An aspartate on a helix of the target, a NIPSNAP family protein from Lysobacter, lay where CDR1 and CDR3 of a designed nanobody converged. All structures and binding effects described here were computed, and none was measured.

Target sequence: MPHSQRLIQIRTYQLVPDARDPFHRAFVDEAVPMLRRWQHEIVAFGPSPHAGDAYFLIRAYDDLDDLNARQDAFYGSPEWRQGPRERVLAMIRHYQDAVLWASPETLDDLRRRNPGDAAPTG

Starting nanobody: QVQLVESGGGLVQPGGSLRLSCAASGFSLTSASTTWVRQAPGKGPEWIAVIGGKGKIIRTDSTKGRFTISRDNAKNTLYLQMTSLKPEDTALYYCAKNEPGLGGDYYRGPGTQVTVSS

Predicted structure:
Amino acid sequence: MPHSQRLIQIRTYQLVPDARDPFHRAFVDEAVPMLRRWQHEIVAFGPSPHAGDAYFLIRAYDDLDDLNARQDAFYGSPEWRQGPRERVLAMIRHYQDAVLWASPETLDDLRRRNPGDAAPTG
Amino acid sequence: QVQLVESGGGLVQPGGSLRLSCAASGFSLTSASTTWVRQAPGKGPEWIAVIGGKGKIIRTDSTKGRFTISRDNAKNTLYLQMTSLKPEDTALYYCAKNEPGLGGDYYRGPGTQVTVSS
């Protein structure tokens, strides 16, 4: 059994009409840098190609307790709650999570293809 | 009713040590993630360490391993052991808990002041 598996959370969003570009800007400029300061491993994020209101975020953790601890700390933090929270939440109609184990090789491939690293197109 | 009450702060010399306590009531520390946060005068809050319900510990890099979070489940009390204290560690220290999910309710205590000065 591989002993270096990572637990990944794939969060998918359905956004309100016309919100994908401003949502992406908020992620690039604010949410992603903040998540990294809070020691979340960002694997990939960006617009999902199947629909104009679809967006995704993939993060990696050691296990479910790690995921819960890091997410509870971040989303309860004054930095998030007094920062971009209200604006980000206003753009989301709903979101759903899938949580699954993945190999380091899968994570590396997702990182290399990360649309969030692409230059802004406007 | 969720309550968090910190104690153990005070005036300490550089290089000294201090242990802070956070007594929790209205919930079990084993069912939630709880966090130590500090806020220095004129600055925004800075998280220090978090402990998950099942015991996962995550620490900020900024304290360079000088601070250790722990808890006593029987007493429902969270601790922060601080060593090698520096003047820049001077801050109000408080423990916090949030409800799960994006933007859930936030609970914190009133905090305990730590002052590191000669």
């Amino acid at each position: 059994m591989p002993h270096s598996q990572r637990l990944i959370q794939i969060r998918t969003y359905q956004l309100v009409p016309d919100a994908r570009d401003p949502f992406h800007r908020a992620f690039v400029d604010e949410a992603v840098p903040m998540l990294r300061r809070w020691q979340h491993e960002i694997v990939a994020f960006g617009p999902s190609p199947h629909a104009g209101d679809a967006y995704f975020l993939i993060r990696a953790y050691d296990d479910l307790d790690d995921l819960n601890a890091r997410q509870d700390a971040f989303y309860g933090s004054p930095e998030w709650r007094q920062g971009p929270r209200e604006r980000v939440l206003a753009m989301i109609r709903h979101y759903q999570d899938a949580v699954l184990w993945a190999s380091p090789e899968t994570l590396d491939d997702l990182r290399r293809r990360n649309p969030g690293d692409a230059a802004p197109t406007g | 009713q969720v309550q968090l009450v910190e104690s153990g702060g005070g005036l300490v010399q550089p290089g000294g040590s201090l242990r802070l306590s956070c007594a929790a009531s209205g919930f079990s520390l084993t069912s939630a993630s709880t966090t130590w946060v500090r806020q220095a005068p004129g600055k925004g809050p800075e998280w220090i360490a978090v402990i998950g319900g099942k015991g996962k510990i995550i620490r900020t890099d900024s304290t360079k391993g000088r601070f250790t979070i722990s808890r006593d489940n029987a007493k429902n009390t969270l601790y922060l052991q601080m060593t090698s204290l520096k003047p820049e560690d001077t801050a109000l220290y408080y423990c916090a808990k949030n409800e799960p999910g994006l933007g859930g309710d936030y609970y914190r205590g009133p905090g305990t002041q730590v002052t590191v000065s000669s």

Residues were numbered sequentially along each chain, not by an antibody scheme. The aspartate, target D72, accepted hydrogen bonds from binder S33 and N98. On one side, CDR2 faced the acidic target residues D62, D65 and D66. On the other, CDR3 reached target R81 and a hydrophobic patch of Y75, L89 and Y95. Each candidate was built on the current lead, initially the starting nanobody, and compared with it.

## Candidate 1

With S33K/G53N/Y106E in place, the binder was predicted to bind far worse. In the lead, S33 hydrogen-bonded to target D72, G53 grazed target D65, and Y106 rested against target G76 and R81. The candidate could not be placed reliably. Crowding at position 33 or loss of the aromatic ring may have contributed, but the replacements were not separated.

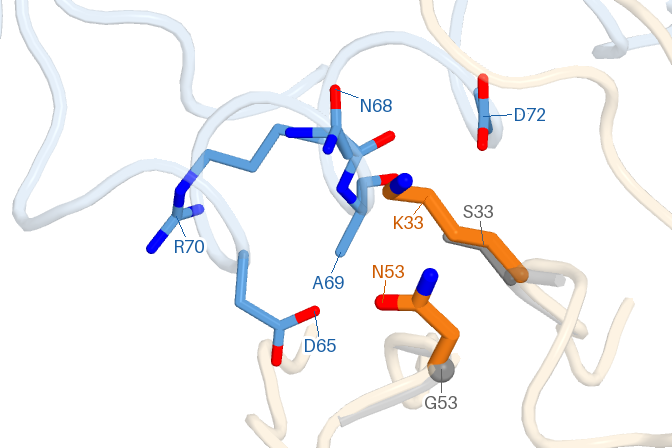
S33K/G53N overlaid on the earlier pose near target D65 and D72, with old side chains gray, new ones orange and target residues blue. These views use one predicted model apiece and draw its polar contacts as dashes; the text counts only contacts that most of the models share.

## Candidate 2

On this prediction, G52I/N98K/G103Y made binding much weaker. Binder N98 had hydrogen-bonded to the backbone of target D72, while G52 lightly touched target D65 and A69, and G103 brushed target R85. Every replacement added bulk close to the target, which suggested crowding, although no dependable pose emerged to show it.

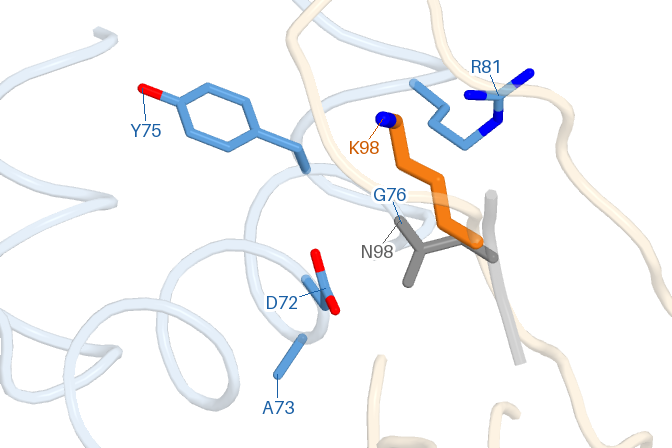
N98K beside target D72, A73 and G76.

## Candidate 3

Carrying K56Y, the binder formed a modelled interaction far weaker than that of the current lead. Binder K56 had made salt bridges with target D62 and D66 and a backbone hydrogen bond to target D65. The tyrosine variant had no well-defined pose. A flexible, positive side chain probably suited this acidic cluster, despite the like charge of nearby target R70.

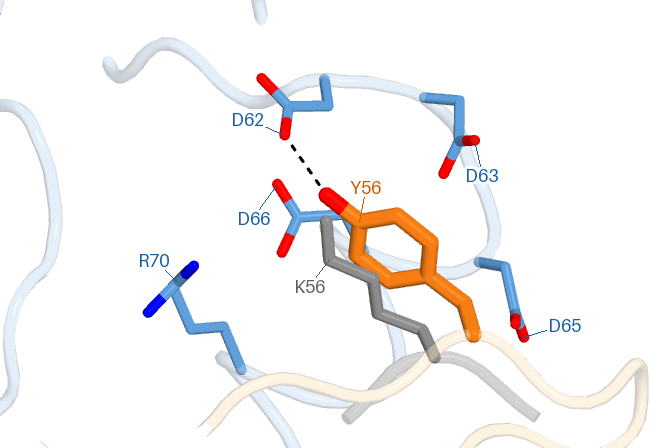
K56Y among target D62, D65, D66 and R70.

## Candidate 4

The I58Y/G104W/Y106E variant's predicted engagement with the target faded. Binder I58 had lain against target A69 and R70, while the G104 backbone and the Y106 side chain both met target R81. Both CDR2 and CDR3 were thus altered, and with the new arrangement uncertain, no single replacement could be blamed.

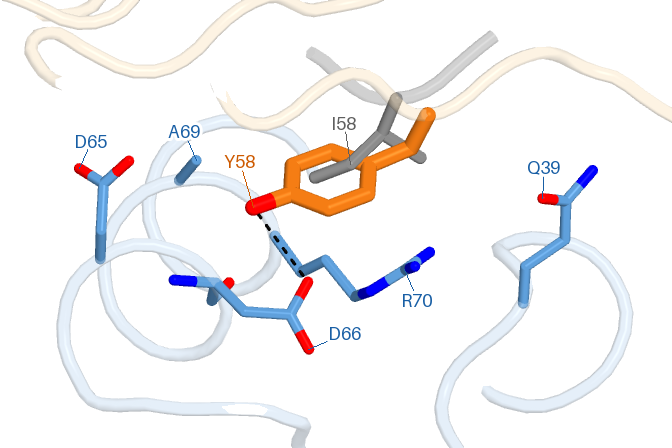
I58Y near target Q39, A69 and R70.

## Candidate 5

The computed verdict on G52E/K54D/G104R was strongly destabilizing for binding. Binder G52 and K54 had adjoined target D65, and G104 had bonded to target R81. No trustworthy pose resulted, but repulsion was a reasonable inference: the replacements would put carboxylates beside an aspartate and one arginine beside another.

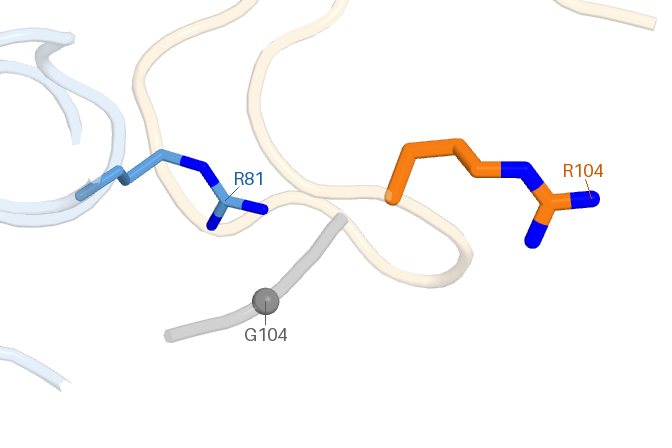
G104R overlaid on the earlier pose beside target R81.

## Candidate 6

With K54R in place, the binder was expected to bind about the same, and the lead was retained. Arginine reproduced both the packing against target D65 and the backbone hydrogen bond to it. The replacement conserved the charge, and a main-chain bond need not depend on the side chain, which probably explained the tolerance.

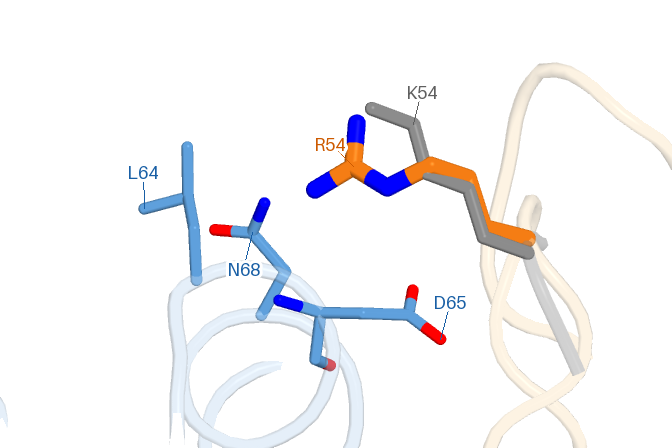
K54R next to target L64, D65 and N68.

## Candidate 7

G104Q was predicted to make binding weaker. Binder G104 had hydrogen-bonded through its backbone to target R81, whereas the glutamine variant could not be positioned with confidence. Glycine permits tight turns and close approaches that other residues disfavor, and CDR3 may have relied on that freedom.

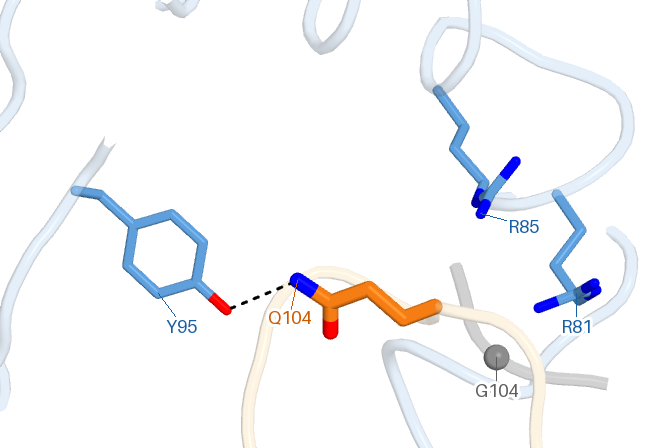
G104Q with target R81, R85 and Y95.

## Candidate 8

Carrying D105E, the binder formed a computed interaction that roughly matched that of the current lead, and the replacement was not kept. Binder D105 had no persistent target contact, and the longer glutamate only skimmed target R81. Exchanging one acid for another at the rim apparently mattered little.

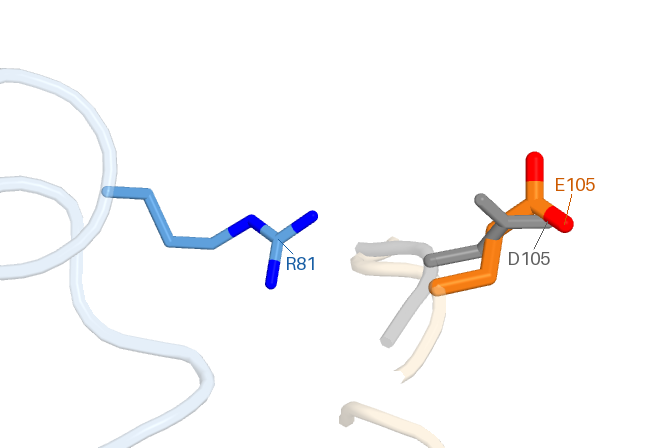
D105E near target R81.

## Candidate 9

The K56W variant's modelled engagement fell sharply. Tryptophan removed the charge that had paired binder K56 with target D62 and D66, and the complex was left poorly defined. Together with K56Y, this suggested that aromatic surface could not substitute for lysine, although lost charge and added bulk could not be distinguished.

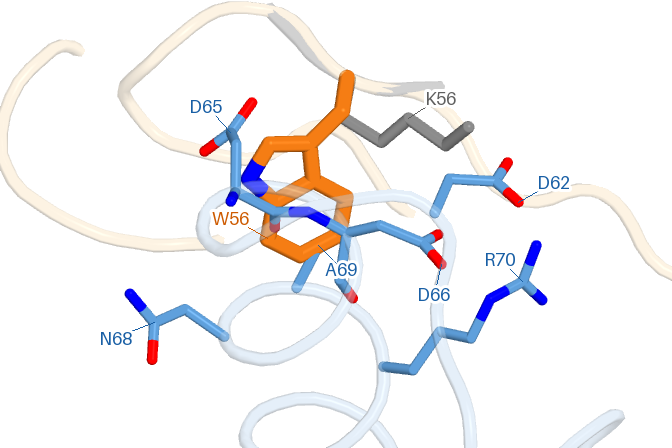
K56W overlaid on the earlier pose near target D62, D65 and D66.

## Candidate 10

G52R/I58T/R59S was computed to be highly destabilizing for binding. In the lead, G52 sat close to target D65 and A69, I58 covered target A69 and R70, and the R59 backbone bonded to target Q39. No reliable pose was obtained. Crowding by arginine or reduced nonpolar contact from threonine may have outweighed any attraction to the target's aspartates.

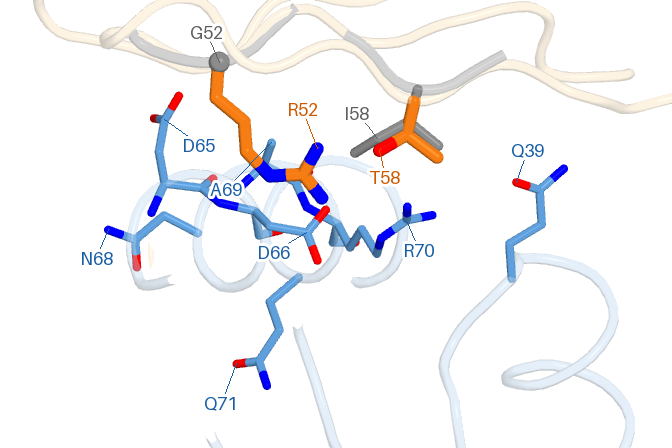
G52R/I58T overlaid on the earlier pose near target D65, A69 and R70.

## Candidate 11

With N98L in place, the binder was predicted to bind far better, and it became the current lead. Leucine gave up the asparagine's hydrogen bond to the target D72 backbone and its contact with G76, but still leaned on D72. Binder framework residue W47 gained packing against target G76, S77 and P78, while binder Y106 lost its contact with G76.

Burying an amide costs hydration that a hydrogen bond may not repay. A nonpolar side chain plausibly avoided that cost and let the framework settle closer to the target.

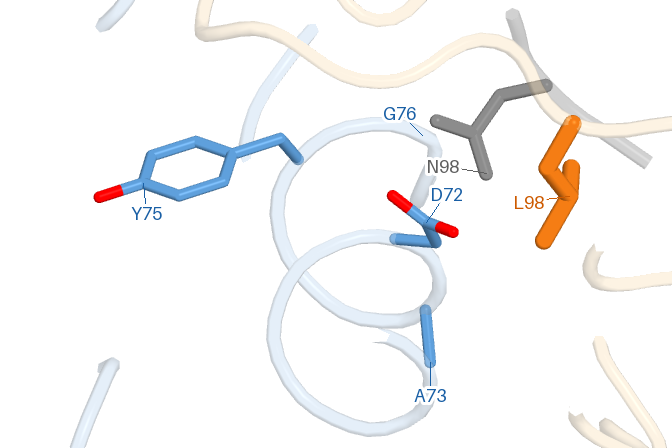
N98L beside target D72, A73, Y75 and G76.

## Candidate 12

On this prediction, K54R/L98F/L102I made binding much weaker than in the new lead. Binder R54 kept its contacts with target D65, F98 reached target G76 as well as D72, and V50 gained target A69. Binder I102 retained the hydrophobic patch, added packing against target R11 and W80, and switched its backbone hydrogen bond from W80 to Y95. These broader contacts did not explain the loss. Because K54R alone had been neutral earlier, a poorer fit at position 98 or 102 seemed likelier.

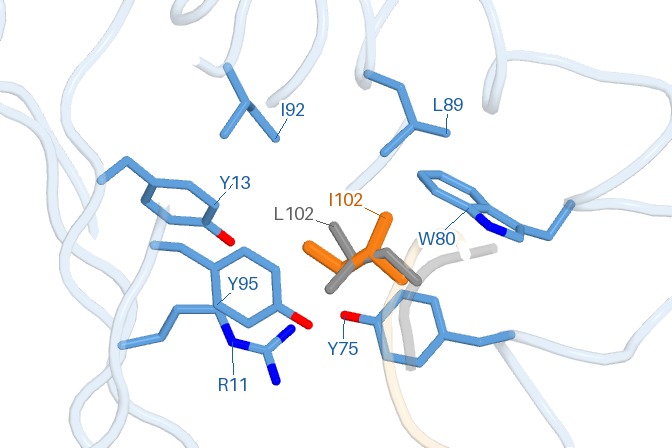
L102I among target R11, Y75, W80, L89 and Y95.

## Candidate 13

Carrying S33W/I58Q/L102W, the binder formed a far weaker modelled interaction than the current lead. The replacements removed the serine hydroxyl that met target D72, made the side chain over target A69 and R70 polar, and enlarged the one facing target Y75, L89 and Y95. Any of these could have been costly, and the pose was too uncertain to tell.

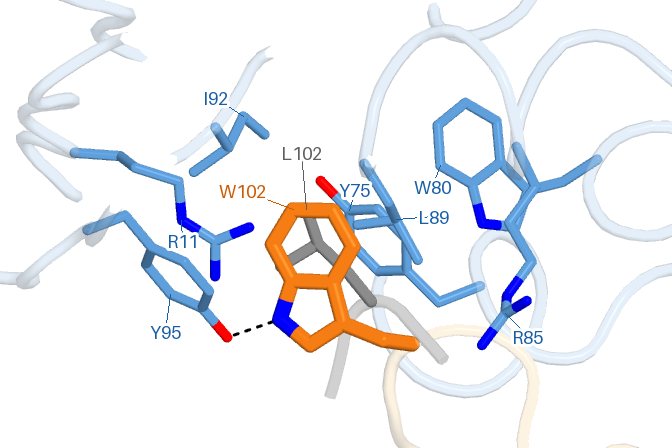
L102W with target Y75, W80, L89 and Y95.

## Candidate 14

The I58Y variant's predicted engagement dropped steeply. Binder I58 had fitted against target A69 and R70, and no credible placement was found with tyrosine. Tested alone here, the replacement suggested that this stretch of helix accommodated a compact aliphatic group better than a long aromatic one.

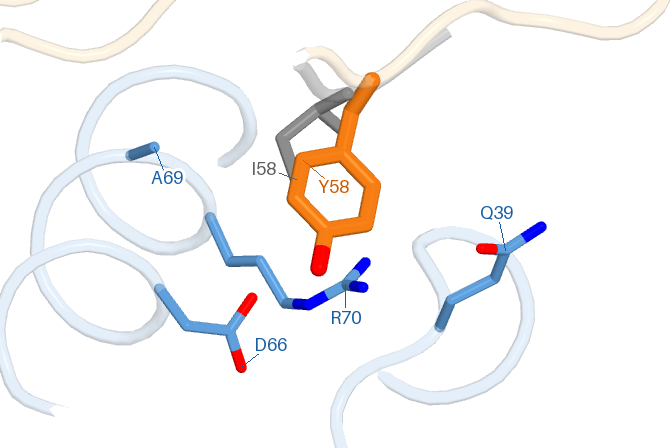
I58Y overlaid on the earlier pose near target D66, A69 and R70.

## Candidate 15

The computed verdict on G104E was destabilizing for binding. Glutamate formed a salt bridge with target R85, but the glycine's backbone hydrogen bond to target R81 disappeared, and binder W47 lost contact with target S77. As with G104Q, a side chain probably disturbed the loop, and even a complementary charge did not compensate.

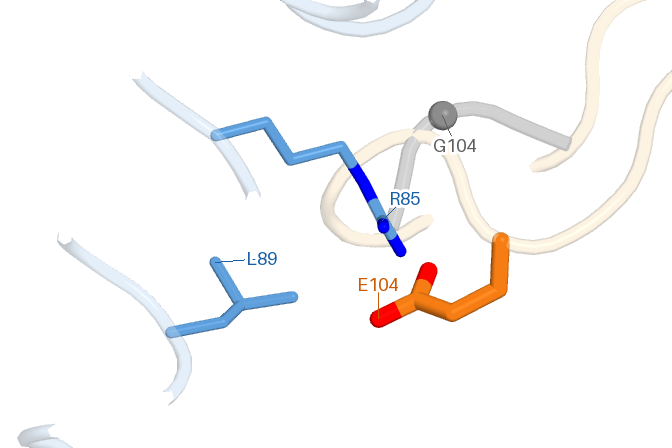
G104E near target R85 and L89, with the old binder overlaid on the new pose.

## Candidate 16

With K54G/L98V/G103K in place, the binder was predicted to bind better, and all three replacements were carried forward. Binder G54 only brushed target D65, giving up the lysine's packing and backbone bond, while V98 maintained contact with target D72. Binder G103 had made backbone hydrogen bonds to target R81 and R85, and K103 kept only the latter. Binder I58 gained contact with target A73. The smaller valine may have allowed closer seating on the helix, but no replacement could be credited individually.

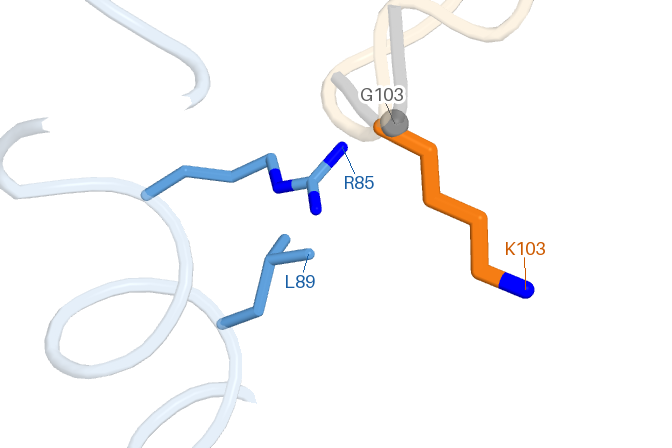
G103K beside target R85 and L89.

## Candidate 17

Y106Q left predicted binding essentially unchanged and was not adopted. Like the tyrosine, glutamine lay against target R81, and it added hydrogen bonds to R81 and the target G76 backbone. These may merely have offset the lost ring and the cost of removing water from the amide.

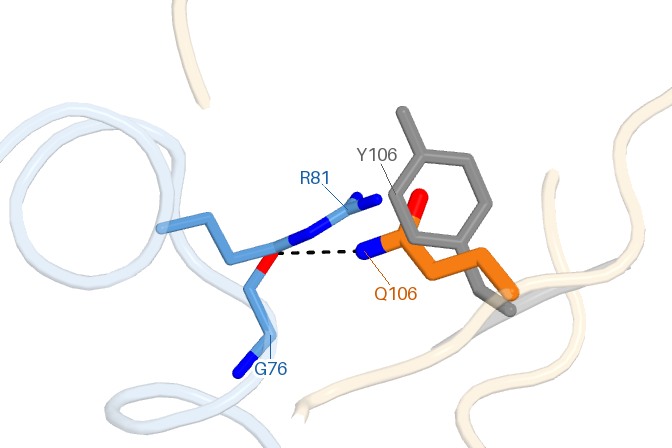
Y106Q with target G76 and R81.

## Overall best design

Candidate 16 was the best design, with predicted binding far stronger than that of the start, from which it differed by K54G/N98V/G103K.

Final nanobody: QVQLVESGGGLVQPGGSLRLSCAASGFSLTSASTTWVRQAPGKGPEWIAVIGGGGKIIRTDSTKGRFTISRDNAKNTLYLQMTSLKPEDTALYYCAKVEPGLKGDYYRGPGTQVTVSS

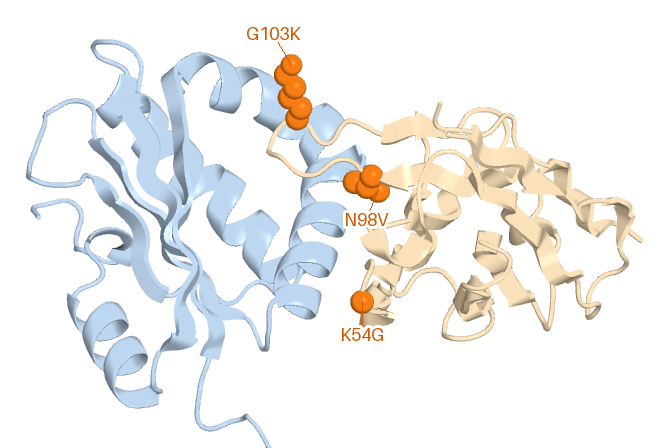
The final complex, with the target pale blue, the binder pale orange and side chains that differ from the start as orange spheres.

## What the predictions favored

The predictions favored modestly sized aliphatic side chains against the target helix: leucine or valine at binder position 98, over target D72, and isoleucine at 58, over target A69, R70 and A73. They also favored lysine at binder position 56, paired with target D66, whereas position 54 did not require a charge.

In CDR3, glycine was preferred at 104, where the backbone bonded to target R81, and either tyrosine or glutamine served at 106. The best design also placed binder L102 against target Y75, L89 and Y95, binder S33 against target D72, and binder W47 along target A73 and G76 to P78, although none of these three was varied alone.

The predictions disfavored aromatic replacements at binder positions 56 and 58 and every side chain tried at 104. Combined replacements argued more tentatively against bulk at 33 and 52, lysine or phenylalanine at 98, and departures from leucine at 102. An added hydrogen bond or salt bridge was not by itself enough to improve predicted binding.